The target is a bacterial ParA family protein: MIITIYSFKGGVGKTSISVNLSLTLGWQVYSNDYYSPLEDVLPKERFKKYEPNEEIPPYMGKDSLIFDFGGQIDFRIIPAILQSNFVLIPLINEIIDIRVTISTIEAVRELNDNIIIVVNRTQKDDFQQARKQILEHYDYPIFEIKKSRAISDVFKTGKSIQAMVARGGLKRFNYSSIDHQFQTLIKHIIINR

The starting design is a 63-residue minibinder: MKELTKEQEEELEQLLEFIDKMQKAAVRLVSKAKSFTEGQKEDILEGAKKHGERWLEKFYERV

Predicted structure:
Amino acid sequence: MIITIYSFKGGVGKTSISVNLSLTLGWQVYSNDYYSPLEDVLPKERFKKYEPNEEIPPYMGKDSLIFDFGGQIDFRIIPAILQSNFVLIPLINEIIDIRVTISTIEAVRELNDNIIIVVNRTQKDDFQQARKQILEHYDYPIFEIKKSRAISDVFKTGKSIQAMVARGGLKRFNYSSIDHQFQTLIKHIIINR
Amino acid sequence: MKELTKEQEEELEQLLEFIDKMQKAAVRLVSKAKSFTEGQKEDILEGAKKHGERWLEKFYERV
């Protein structure tokens, strides 16, 4: 299975989703962002950063791969999106980010219609507000990932949220909710492959 | 010109089909998605061409 996590706009927490999925599932992360913090949290055999102008090979039949891609669509994005089983489009509940997400969906759906929307770093009514506005334009599946210190702990420790919850104690108490949100997203991806 | 094994011929056929699919998808994207500048459209089309050329080059380097 190949998944692309893609957004036109930075600052939506795309890499935090990629890293926790990689650590939870044991999948590789391939990125087009040379400055992403992947080496700070993933073992070196778990990730690759493409050089500028490096071609993306055809991964026909490849399994267990996450593309962590951002920015405007360039020559490398098309083959990655075409080869993916799902394209995850993360956003935060801000007016500019919602507008950018609608434009991202417009472009991505011409390449791959298996789109999953993830409203990231949510608080209070963020999920329902963002979901309502997206549903005015598109009816793709929409998931929530709440704002949580669990994300900073993933980058600090190199452990998945699932692993931290499994060890028990205060981490289970504090992180079970966001872990459940990730498990719900993972279950959807795995069952509907 | 090197002779390809049957397996290499099948790989090449799949690769050519995917290159065609990718290049057609690039054309469809630039014609239908309204959010791109003319420069972005040119980069998308040129990049799809360059990817196809490099994939074929890499294939023949392996044979």

The binder lays two helices and their connecting loop across a largely nonpolar site. At its center are the target's helical residues F75, I78, P79 and L82. Target loop residues E55 through M60 line one side, while I73 and a helix bearing S103, E106, A107, E110 and L111 line the other.

All structures and binding effects described here come from computation, and none has been measured. Each variant is made from the best design so far, called the reference, and compared with it. Replacements always refer to the binder.

Problem: What does K32R + A33Y + S35D + W55L do, with changes spread over both helices and the loop?

Solution: It is expected to help binding and becomes the reference. Binder R32 keeps lysine's packing against target E110 and adds a salt bridge. Y33 reaches target F8 and E106 as well as A107, which the alanine already touched. Other changes look less favorable: D35 puts a negative charge near target E106, and L55 gives up tryptophan's hydrogen bond to the target I56 backbone, packing only on target E55 and P57. With all four made together, none can claim the gain.

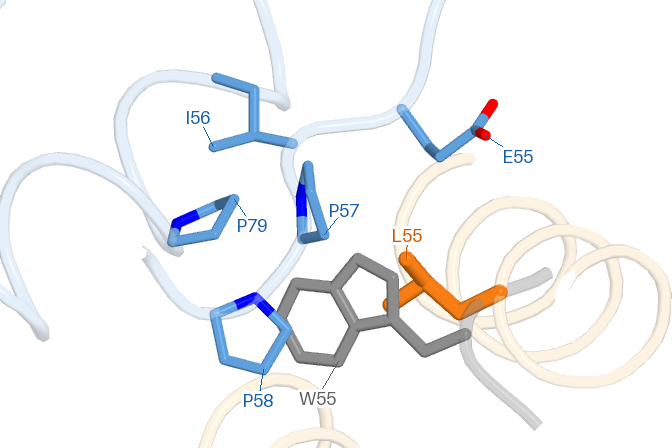
W55L beside target E55, I56, P57, P58 and P79, with the old side chain gray, the new one orange and target residues blue. Each close-up shows one of several predicted models, with close polar atoms joined by dashes; only those that persist from model to model count as bonds in the text.

Problem: How does the design respond to A26L + A48G, one replacement in each helix?

Solution: The pair is predicted to be very damaging, and no reliable complex emerges. In the reference, binder A26 grazes target I78 and A48 rests on target F75. Leucine may crowd a tight space, while glycine removes a contact and tends to destabilize helices. Either could be responsible.

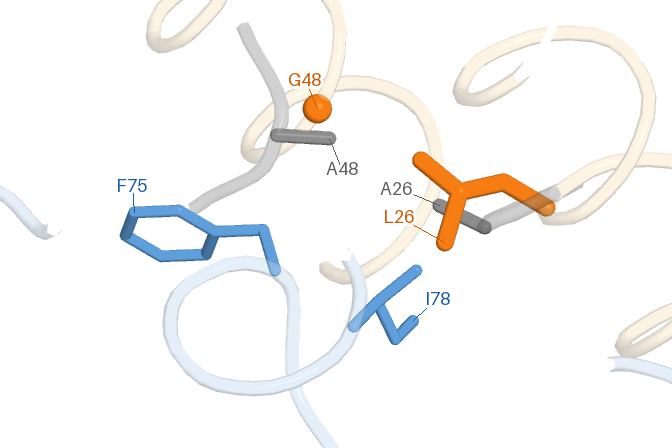
A26L and A48G near target F75 and I78.

Problem: What happens with F36R in the binder's loop?

Solution: This variant scores below the reference. The phenylalanine packs against target I73, whereas arginine only brushes target Q72 and I73. Binder M22 and A48 also lose touch with target F75. A charged side chain seems a poor match for this nonpolar spot.

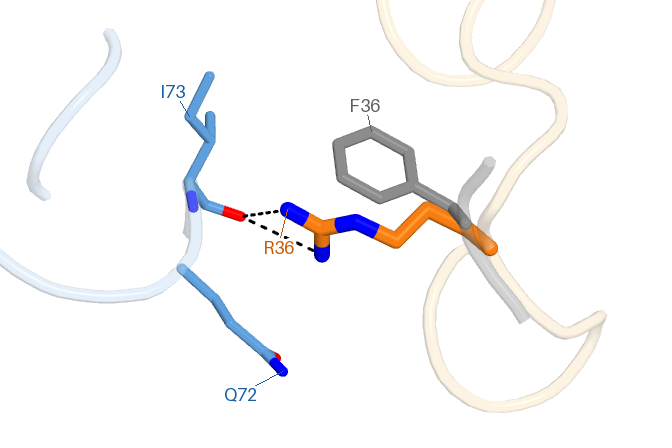
F36R beside target Q72 and I73.

Problem: Where does Q14F + L55K leave the design?

Solution: It is predicted to diminish binding sharply, leaving no dependable binding arrangement. Binder Q14 has only a glancing contact with target M60 in the reference, while L55 lies against target E55 and P57. Lysine might seem a natural partner for the glutamate, but it is less suited to covering proline. This variant alone cannot separate the two replacements.

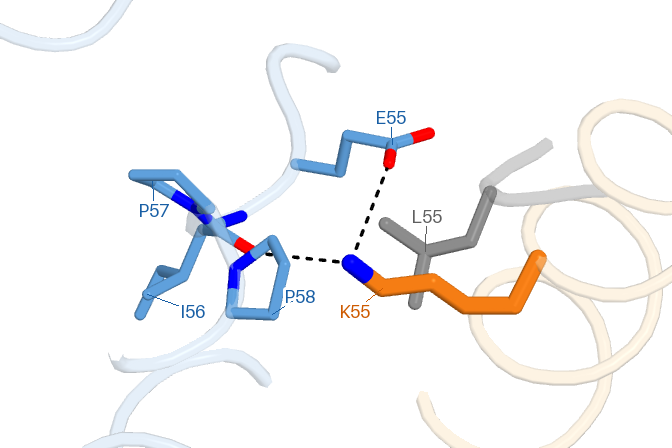
L55K near target E55, I56, P57 and P58.

Problem: What is the effect of A48I in the second helix?

Solution: It is predicted to be advantageous and is carried forward. Alanine reaches only target F75, but isoleucine contacts both F75 and I78. Although binder M22 loses its own contact with F75, the larger branched side chain probably fills this hydrophobic space better.

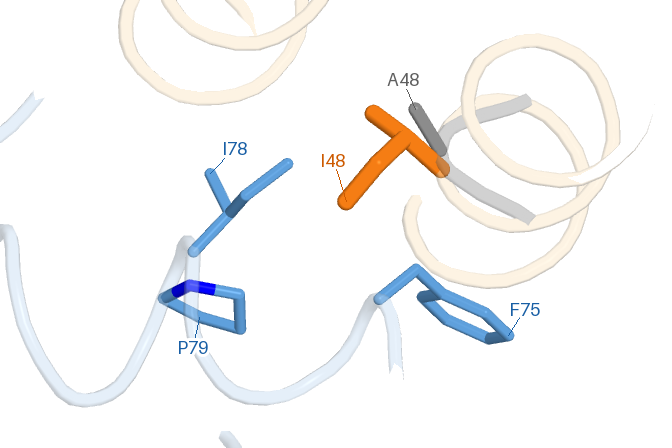
A48I with target F75, I78 and P79.

Problem: How does Q14F fare by itself?

Solution: It is predicted to be tolerated, with no clear gain, so the reference stays. The ring packs against target P58 and M60, where glutamine hardly made contact, yet this extra coverage brings no evident benefit. The result also points to L55K as the likelier culprit in the earlier pair, although the reference has since gained I48.

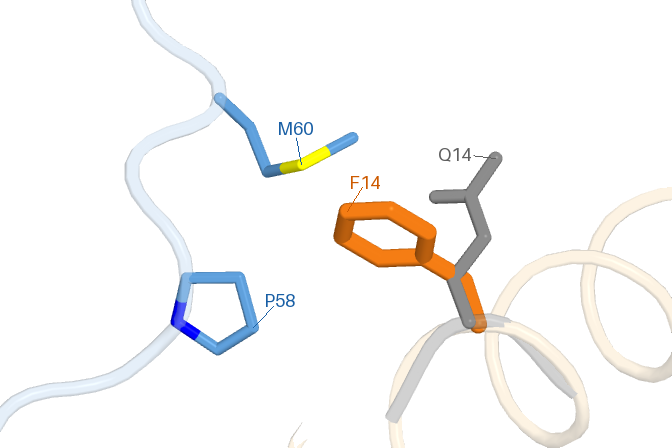
Q14F next to target P58 and M60.

Problem: What if Y33A + D35S restores two of the original loop residues?

Solution: The variant scores level with the reference, which is kept. Binder A33 only skims target E106 and A107, where tyrosine packed, and L29 loses target L111. Meanwhile, S35 removes the negative charge near target E106. These effects may cancel, or both may be small. As a pair, Y33 and D35 appear dispensable, hinting that the first variant owed more to K32R or W55L.

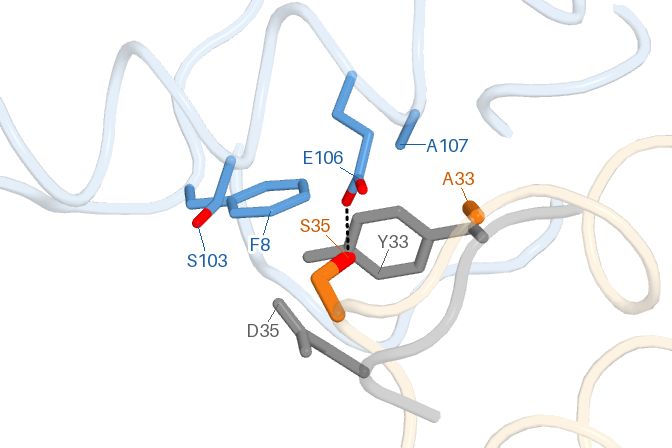
Y33A and D35S among target F8, S103, E106 and A107.

Problem: What comes of R28D + L29P + Y33F + K58G?

Solution: The combination is expected to hurt binding badly, and its placement on the target is unreliable. In the reference, binder R28 hydrogen-bonds to the target E110 backbone, L29 covers target I78, A107 and L111, and K58 forms a salt bridge with target E55. Aspartate would bring like charge toward E110, proline would disrupt the first helix, and glycine cannot form a salt bridge. Y33F, facing target E106 and A107, looks milder, but the individual costs are unknown.

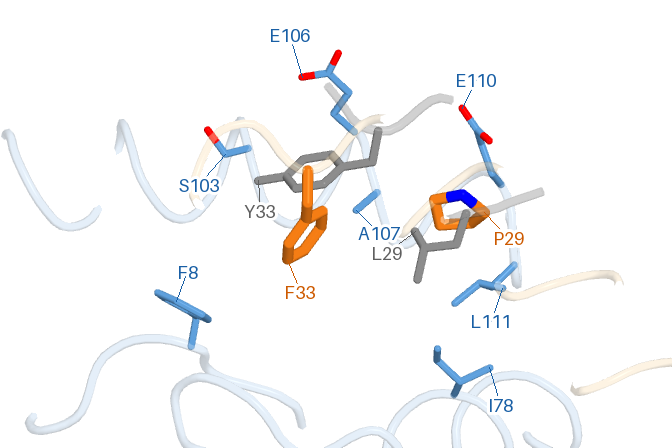
L29P and Y33F near target F8, I78, S103, E106, A107, E110 and L111.

Problem: How does K21W + M22Y + A25V + Y33H compare with the reference?

Solution: It scores far below, with no trustworthy model of the complex. Binder K21 grazes target L82, A25 packs against it, and M22 sits on target P79. Enlarging all three may overfill the space between the first helix and the target. The tyrosine facing target E106 and A107 changes too, so crowding is only one possible explanation.

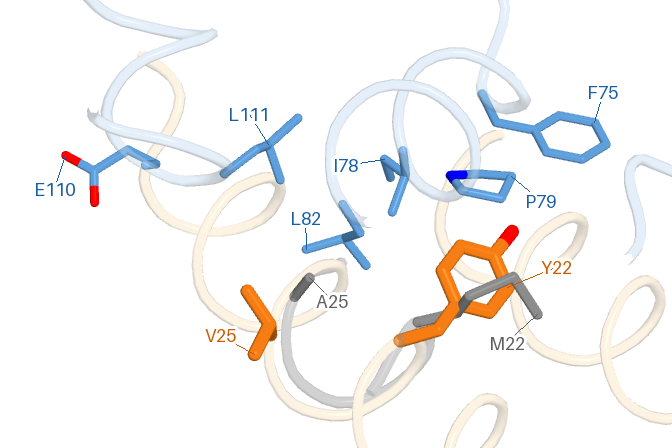
M22Y and A25V, laid onto the reference's pose, with target F75, I78, P79, L82, E110 and L111.

Problem: What follows from F18A + L29G + R54V + L55F?

Solution: A steep drop in binding is predicted, and the binder finds no convincing position. F18A removes a ring that spans target P57, P58, P79 and Q83, and L29G strips the side chain from the target's I78, A107 and L111 patch. R54V also removes a salt bridge to target E55, while L55F adds bulk beside target P57. Lost hydrophobic packing is a plausible cause, though no single replacement can be blamed.

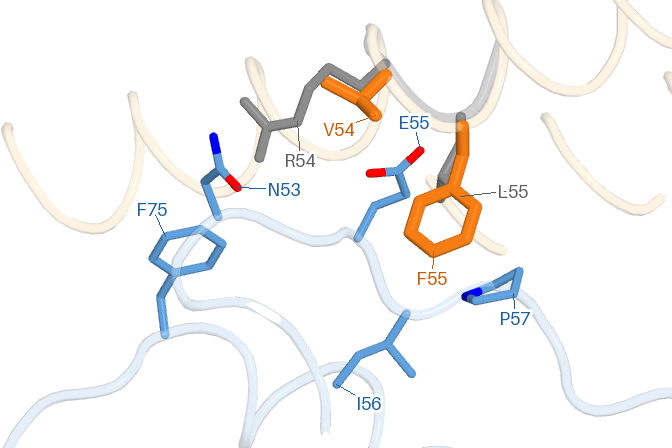
L55F and R54V, laid onto the reference's pose, with target N53, E55, I56, P57 and F75.

Problem: What does R54Y + K58L do to the second helix's hold on the target?

Solution: It is predicted to be severely damaging, again without a credible complex. Both original binder residues form salt bridges with target E55, and neither tyrosine nor leucine can do so. This suggests that the glutamate needs a positive partner nearby, without showing which one matters more.

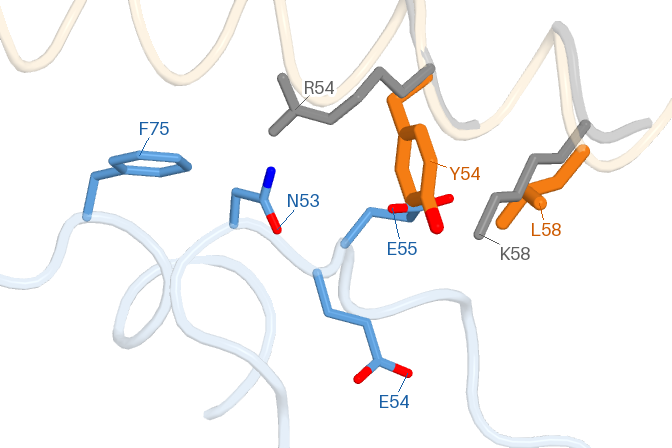
R54Y and K58L, laid onto the reference's pose, with target N53, E54, E55 and F75.

Problem: How does F18R in the first helix affect the design?

Solution: It is expected to hurt binding greatly. Of the phenylalanine's contacts with target P57, P58, P79 and Q83, arginine keeps only P58. Binder L15, L29 and Y33 lose contacts too, and a new hydrogen bond from binder R54 to the target N53 backbone does not compensate. This proline-rich patch appears to favor a broad nonpolar side chain.

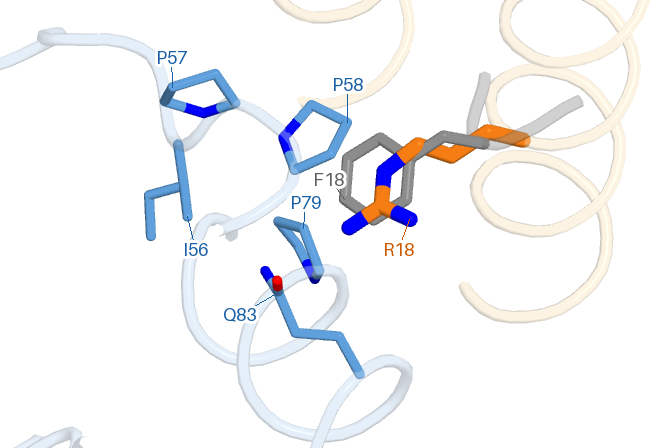
F18R with target I56, P57, P58, P79 and Q83.

Problem: What changes with H51K in the second helix?

Solution: The predicted effect is about neutral, and H51 stays. Lysine preserves the hydrogen bond to the target I56 backbone and the packing on target F75, while trading packing on target E55, I56 and R76 for P79. Contacts elsewhere are both gained and lost. The shared hydrogen bond may explain why such different side chains serve similarly.

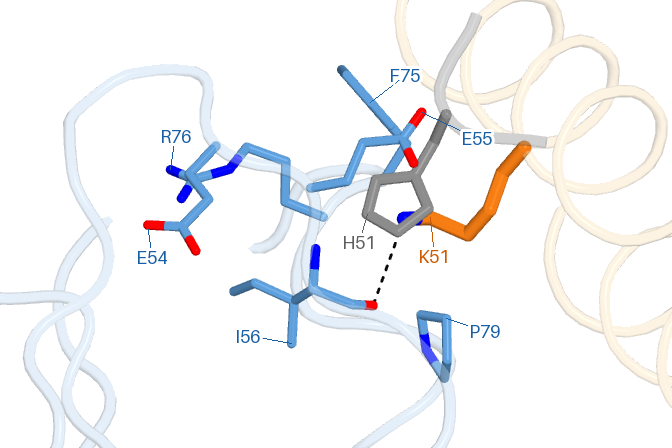
H51K among target E54, E55, I56, F75, R76 and P79.

Problem: What is the result of F18L + Y33E?

Solution: It is predicted to diminish binding substantially. Binder L18 retains target P58, P79 and Q83 but loses P57, and E33 makes no stable contact. Binder Q14 gains packing on target P58 and M60 to no avail. Since alanine was tolerated at position 33 alongside D35S, losing tyrosine is unlikely to be the whole story. Repulsion from target E106, a poorer fit at position 18, or both could contribute.

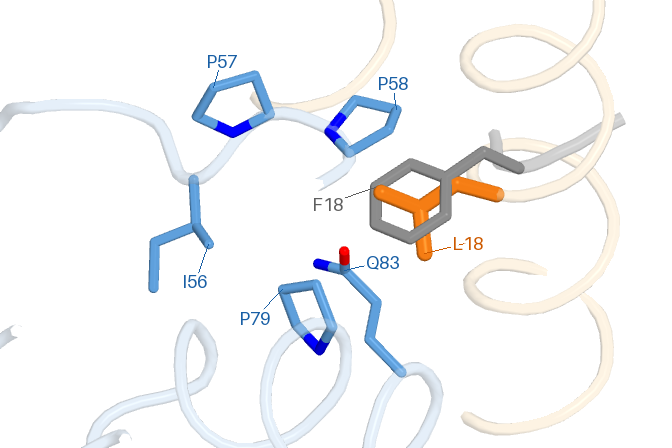
F18L with target I56, P57, P58, P79 and Q83.

Problem: How does K21R + F36L perform?

Solution: It is predicted to boost binding and becomes the new reference. Where lysine scarcely reached target L82, binder R21 hydrogen-bonds to its backbone. L36 has less contact with target I73 than phenylalanine did, but binder Y33 now packs there. Binder M22 gains target I78 and L82, while F18 loses target P57 and L29 loses target I78 and L111. The hydrogen bond is an appealing explanation, though the two replacements are not separated.

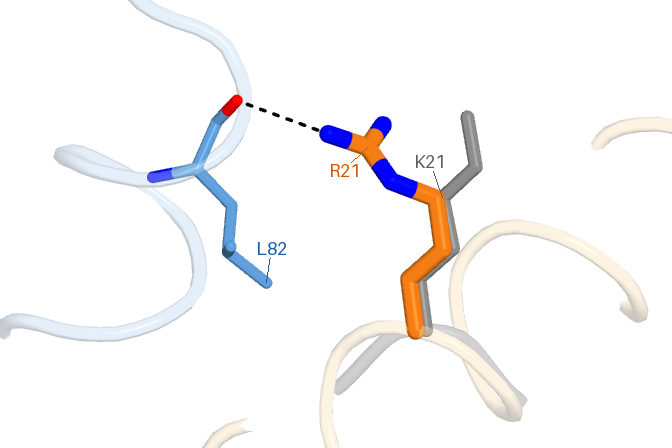
K21R beside target L82.

Problem: What does R21H do in this setting?

Solution: It scores far below the reference and is dropped. Histidine packs on target L82 but loses the backbone hydrogen bond. Binder M22 and Y33 shed their recent gains, although F18, A25 and L29 pick up contacts. Arginine's reach and hydrogen bonding probably help seat the helix, at least when position 36 is leucine.

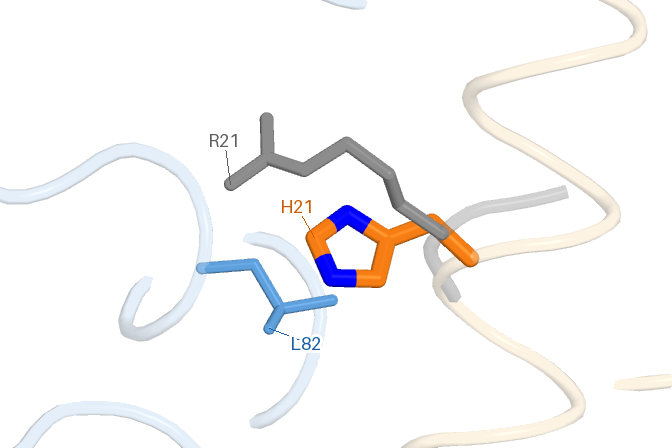
R21H beside target L82.

The best design overall carries K21R + K32R + A33Y + S35D + F36L + A48I + W55L. Its predicted binding is far better than the starting design's, and its interface is modelled with confidence.

Its sequence is: MKELTKEQEEELEQLLEFIDRMQKAAVRLVSRYKDLTEGQKEDILEGIKKHGERLLEKFYERV

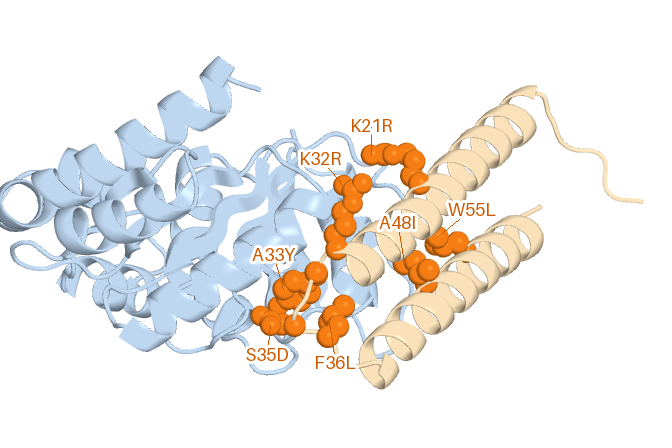
The whole final complex, with the target pale blue, the binder pale orange and side chains that differ from the start shown as orange spheres.

The predictions favor a hydrophobic center bordered by well-placed polar contacts. The clearest support is for binder F18 against target P58, P79 and Q83, isoleucine at binder position 48 against target F75 and I78, and arginine at binder position 21 reaching the target L82 backbone. Binder M22, A25, L29 and L55 complete the nonpolar surface, although their separate contributions are less certain.

Around that center, the models favor positive residues at binder positions 54 and 58 near target E55, arginines at 28 and 32 toward target E110, and a hydrogen bond donor at 51 for the target I56 backbone. Binder position 14 and the 33/35 pair allow some variation. The predictions argue against arginine at 18 or 36, histidine at 21, and probably lysine at 55. Combined replacements also counsel caution with glycine or proline in the helices, added bulk at 22, 25 and 26, and acidic residues at 28 or 33, where the target presents its own glutamates.